# Side-chain swaps in a minibinder for serine acetyltransferase

The target is serine acetyltransferase.

Target sequence: MSLMNKSVFLMTKLYSKNVPFVPRFMQQLNRLIFATDIPRSVQIGQGTKFAHSGLGCVIHEKAVIGKNCKLLQNVTVGGRGKHGTPVIGDNVLIGANATIAGGIKVGNNATIGAMSLVIEDVPEGATVVGIPAKPIQTR

Starting binder sequence: SARMKRDVKMLRGATRLLKNHLDRKEKAEPNSKETLELKEDYAELKDMLKEFEEMYAAEEAAN

Every structure and binding outcome here comes from computation rather than experiment.

## Design 1: L45F

Binder L45, on helix 2, rests against target L10. At first look, swapping it for an aromatic phenylalanine seems neutral for predicted binding, so the starting design stays the best so far.

F45 keeps target L10 and reaches target M26. Other contacts shift: binder M10 replaces binder L17 against target F25, binder D41 packs against target K13 instead of L10, and binder M48 leaves target K6. The rigid ring may gain its extra reach at its neighbours' expense.

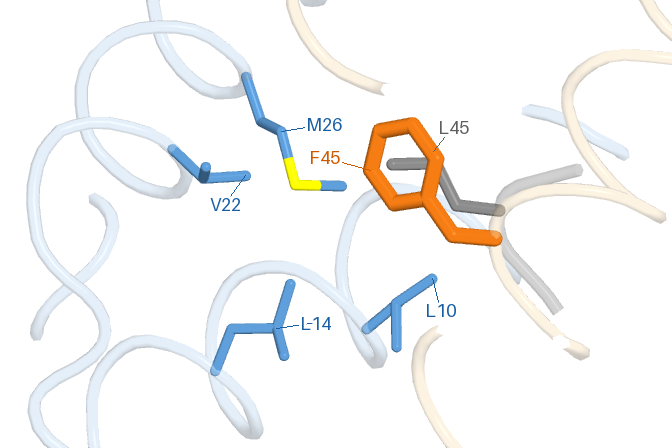
L45F beside target L10, L14, V22 and M26, with the old side chain in gray, the new one in orange and target residues in blue. Dashes in these pictures mark polar contacts in a single prediction; the text counts only contacts that most of the models share.

## Design 2: L17A

Binder L17, on helix 1, lies against target F25. Following L17A, the binder is predicted to bind about as strongly as before, and leucine stays.

The small alanine loses target F25 and only grazes target V22. Since this costs so little, the leucine's contact is probably a minor part of the interface.

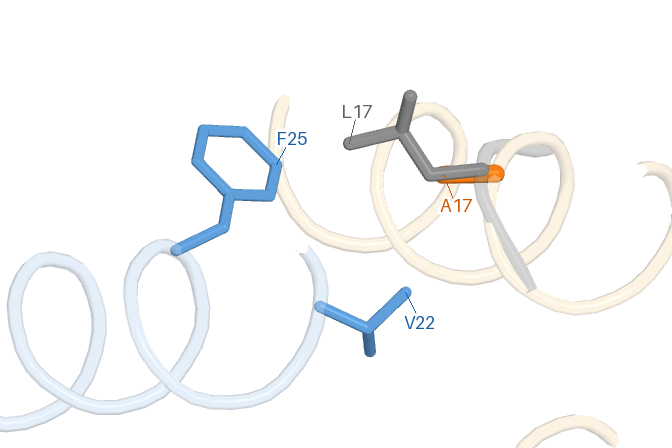
L17A with target V22 and F25.

## Design 3: E44W

Binder E44, on helix 2, leans on target L10 and forms a salt bridge, a pairing of opposite charges, with target K13. The complex bearing E44W is predicted to be far looser than with the best design so far, and the swap is dropped.

No reliable binding arrangement emerges, so there are no new contacts to explain the result. The swap removes a charge and adds a bulky double ring at once, and one possibility is that the ring is too large to fit.

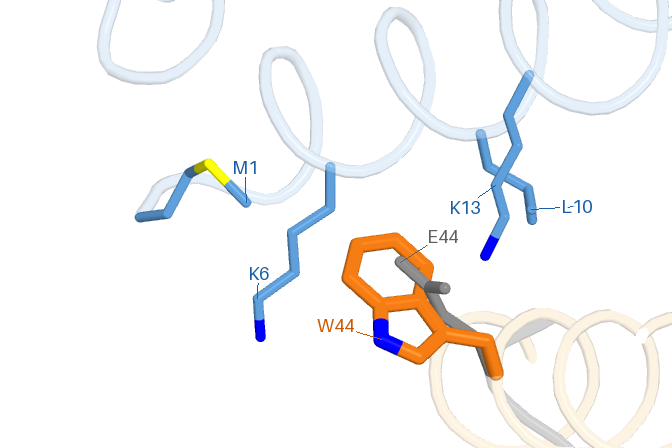
E44W with target M1, K6, L10 and K13.

## Design 4: L45M

The binder is altered by L45M, which turns the leucine against target L10 into methionine. Its predicted grip tightens, making this the best design so far, and M45 is carried forward.

M45 holds target L10 and adds target M26, while binder M10 again replaces binder L17 on target F25. Phenylalanine does this much too, but methionine also preserves the contacts of binder D41 and M48. Its flexible, unbranched chain probably extends the hydrophobic packing with less disturbance.

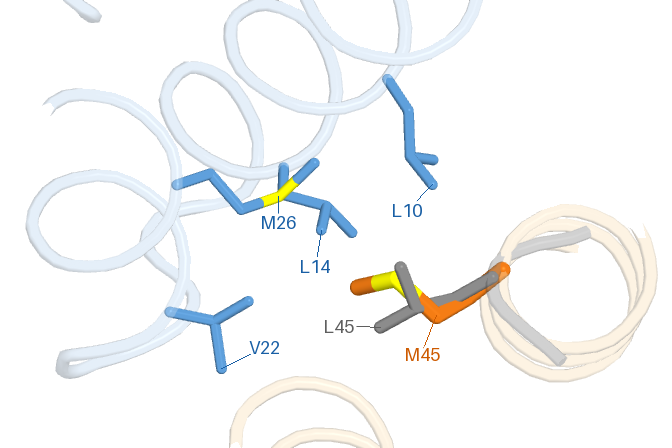
L45M with target L10, L14, V22 and M26.

## Design 5: L38H

Binder L38, on helix 2, only brushes target L14 and V19. With L38H in place, the target is predicted to be engaged worse than by the best design so far, so leucine is kept.

H38 lies against target K17. A polar ring may cover the nearby hydrophobic residues less well than leucine, and it offers the lysine no negative charge. Even a position with little direct contact can matter.

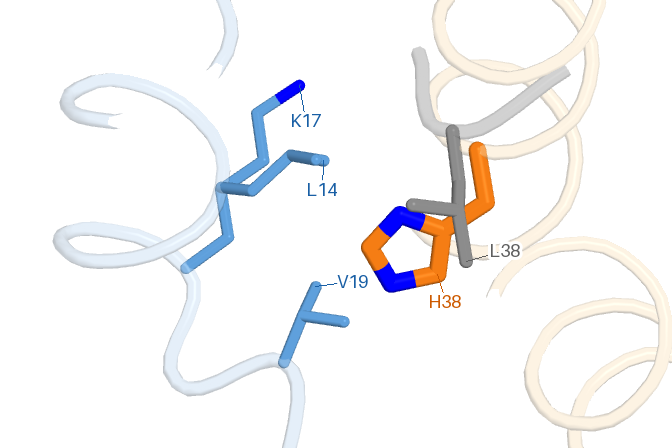
L38H with target L14, V19 and K17.

## Design 6: E37D

Binder E37, on helix 2, makes glancing contact with target K17. E37D keeps the charge on a chain one carbon shorter, and seems to leave predicted binding about where it is. The swap is not carried forward.

D37 is likewise just within reach of target K17, which suggests that the length of this acid matters little.

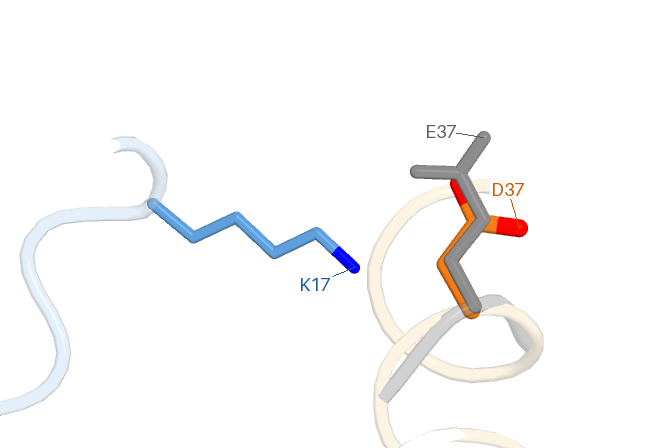
E37D with target K17.

## Design 7: L18I

Binder L18, on helix 1, sits against target L14. Following L18I, the binder is expected to bind more weakly, and leucine stays.

I18 keeps target L14 and adds target V22, so the contacts alone do not explain the loss. Isoleucine is the same size as leucine but branches next to the backbone, a shape that may fit less comfortably here.

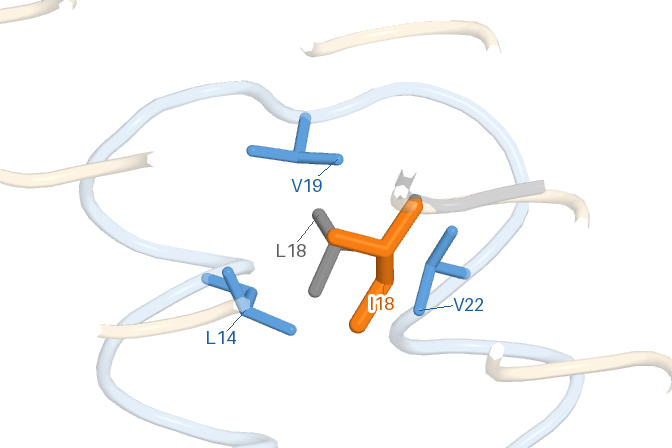
L18I with target L14, V19 and V22.

## Design 8: L18G

L18G removes the binder side chain that meets target L14. The resulting complex is predicted to be much looser than with the best design so far, and the swap is discarded.

G18 loses target L14 and barely reaches target V22. Glycine probably leaves a hydrophobic gap and may also destabilize the helix. Together, the two swaps suggest that this position needs both leucine's bulk and its shape.

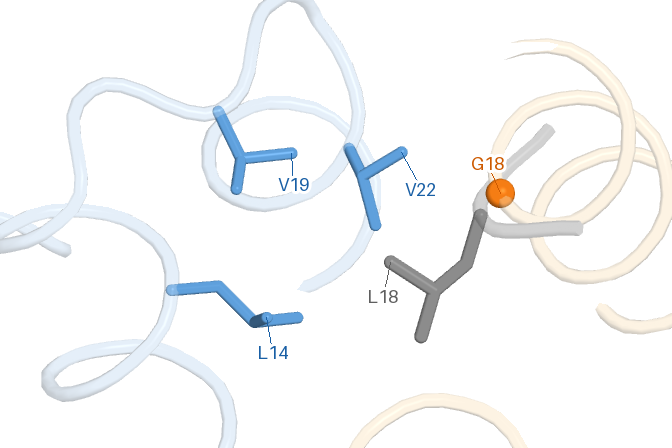
L18G with target L14, V19 and V22.

## Design 9: R24Y

Binder R24, on helix 1, skims target P20, and R24Y exchanges its positive charge for an aromatic ring. The modelled grip stays much as it is, so arginine remains.

Y24 finds no lasting contact with the target. This position probably lies too near the rim of the interface for either side chain to contribute much.

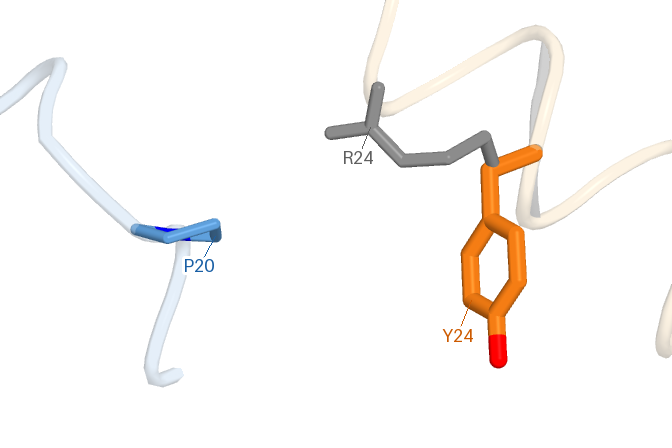
R24Y with target P20.

## Design 10: H21L

Binder H21, on helix 1, nestles against V19 and P20 in a target loop. With H21L in place, predicted engagement is far worse than for the best design so far, and histidine is retained.

L21 still meets target P20 but loses target V19. The flat histidine ring may match this loop in a way that a branched chain cannot. A more hydrophobic residue is not automatically a better partner for a nonpolar surface.

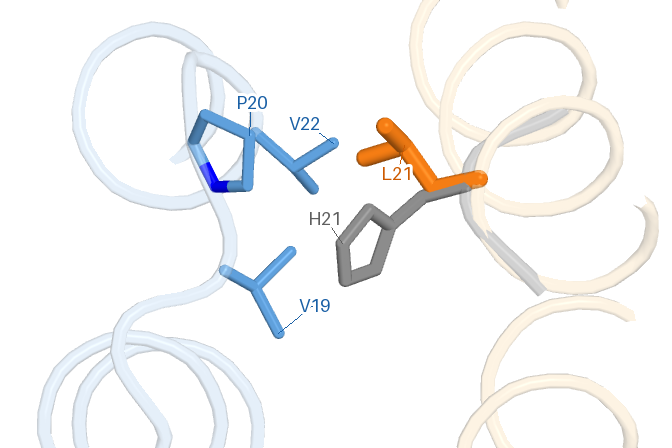
H21L with target V19, P20 and V22.

## Design 11: F52L

Binder F52, on helix 2, touches target L3 and I33. The swap to a smaller leucine seems to help predicted binding, and L52 joins M45 in the best design so far.

L52 keeps target L3 but gives up target I33 in this model, while binder L11 gains contact with target L29. Removing the ring may let the binder's helices settle more comfortably, so the benefit could arise away from the swapped residue.

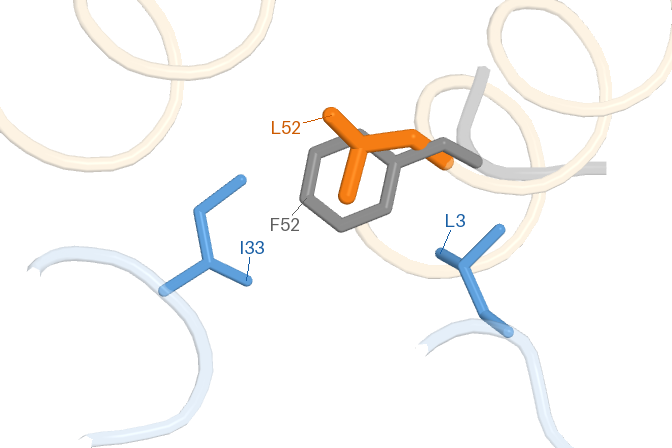
F52L with target L3 and I33.

## Design 12: D7A

Binder D7, on helix 1, lies against target I33. Following D7A, computed binding is about as strong as before, and aspartate stays.

A7 still touches target I33, so that contact apparently needs no charge. Binder R3 picks up target L32, binder L17 regains target F25, and binder M10 trades target F25 and L32 for Q28. These gains and losses may roughly cancel.

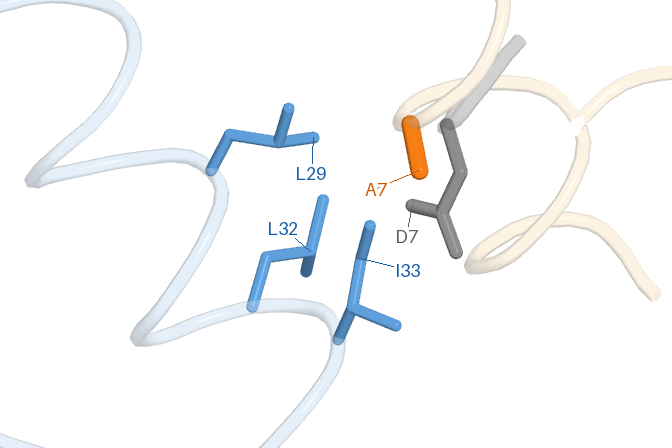
D7A with target L29, L32 and I33.

## Design 13: K27A

Binder K27, on helix 1, has no consistent contact with the target. The complex bearing K27A is expected to be about as tight as with the best design so far, and the swap is set aside.

A27 also stays clear of the target, which probably explains why the change matters so little.

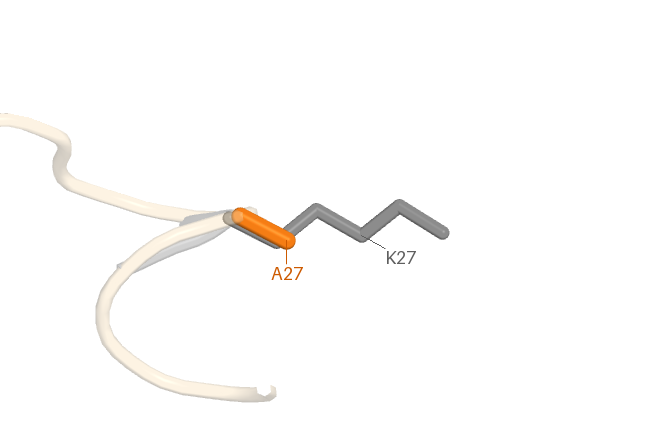
K27A, with no target residue near enough to be drawn.

## Design 14: E37L

In the model of the best design so far, binder E37 now forms a salt bridge with target K17. E37L replaces the acid with a nonpolar chain. The predicted grip is essentially unchanged, and glutamate is kept.

L37 cannot form the bridge and only grazes target K17. As with E37D, the position appears tolerant, perhaps because a charge pair exposed to water brings little net benefit.

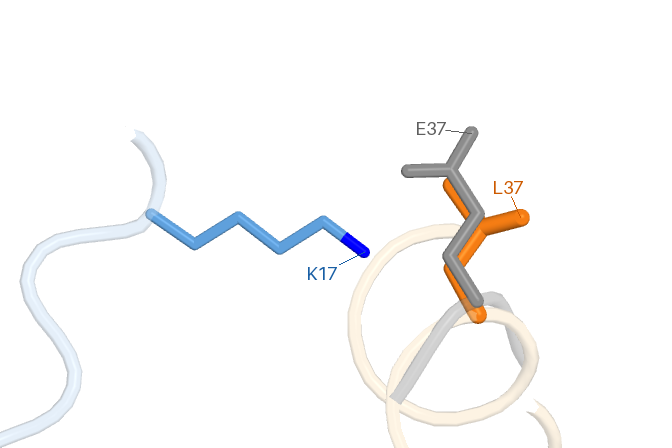
E37L with target K17.

## Design 15: E44Y

Binder E44 still rests on target L10 and pairs with target K13. With E44Y in place, the target is predicted to be engaged about as well as by the best design so far, so glutamate stays.

Y44 loses the salt bridge but lies against target K6 and L10, and this packing may compensate. The lost charge alone is therefore unlikely to explain the E44W result, which more plausibly reflects tryptophan's size or shape.

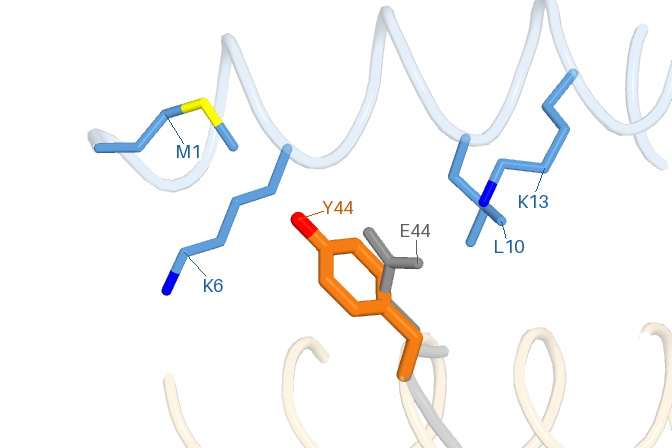
E44Y with target M1, K6, L10 and K13.

## Design 16: A14I

Binder A14, on helix 1, touches target F25, and A14I enlarges its methyl group into a branched hydrophobic chain. The swap seems to help predicted binding and is carried forward.

I14 reaches target M26 and L29 as well as F25, and binder L17 takes over from binder M10 against target F25. Isoleucine probably fills hydrophobic space that alanine leaves empty.

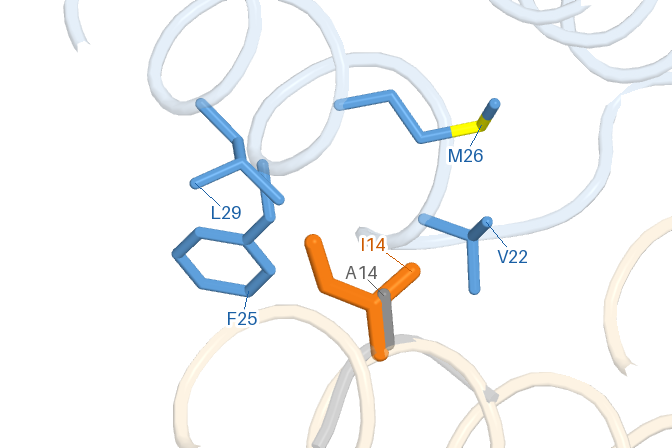
A14I with target V22, F25, M26 and L29.

## What this target wants from a binder

The best design overall carries A14I/L45M/F52L. It is predicted to bind far better than the starting design, and its interface is modelled with confidence.

Final binder sequence: SARMKRDVKMLRGITRLLKNHLDRKEKAEPNSKETLELKEDYAEMKDMLKELEEMYAAEEAAN

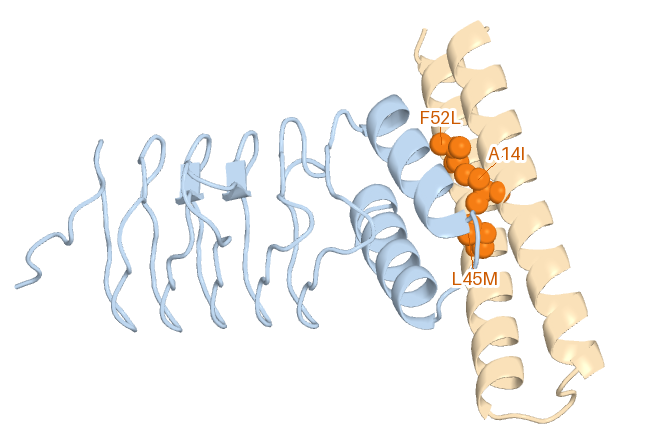
The whole final complex, with the target in pale blue, the binder in pale orange and the side chains of A14I/L45M/F52L as orange spheres.

The predictions favor hydrophobic side chains fitted to each site. Binder position 14 prefers isoleucine to alanine against target F25, M26 and L29. Position 45 does best with a flexible methionine spanning target L10 and M26. Position 52 prefers leucine to phenylalanine beside target L3, and in the final model that leucine also reaches target I33.

They also favor keeping binder L18 against target L14, binder H21 against target V19 and P20, and binder L38 near target L14 and V19. Binder acids E37, D41, E44 and E51 pair with the target's lysines K6, K13 and K17, although the charge at 37 or 44 can be replaced with little predicted change. Binder D41 and E51, like the packing residues M10 and M48, are never swapped, so their importance is untested. Binder positions 7, 17, 24 and 27 tolerate the swaps tried.

The predictions argue against tryptophan at binder position 44, glycine or isoleucine at 18, leucine at 21 and histidine at 38. They favor side chains whose size and shape suit the target's hydrophobic surface while leaving room for their neighbours to pack.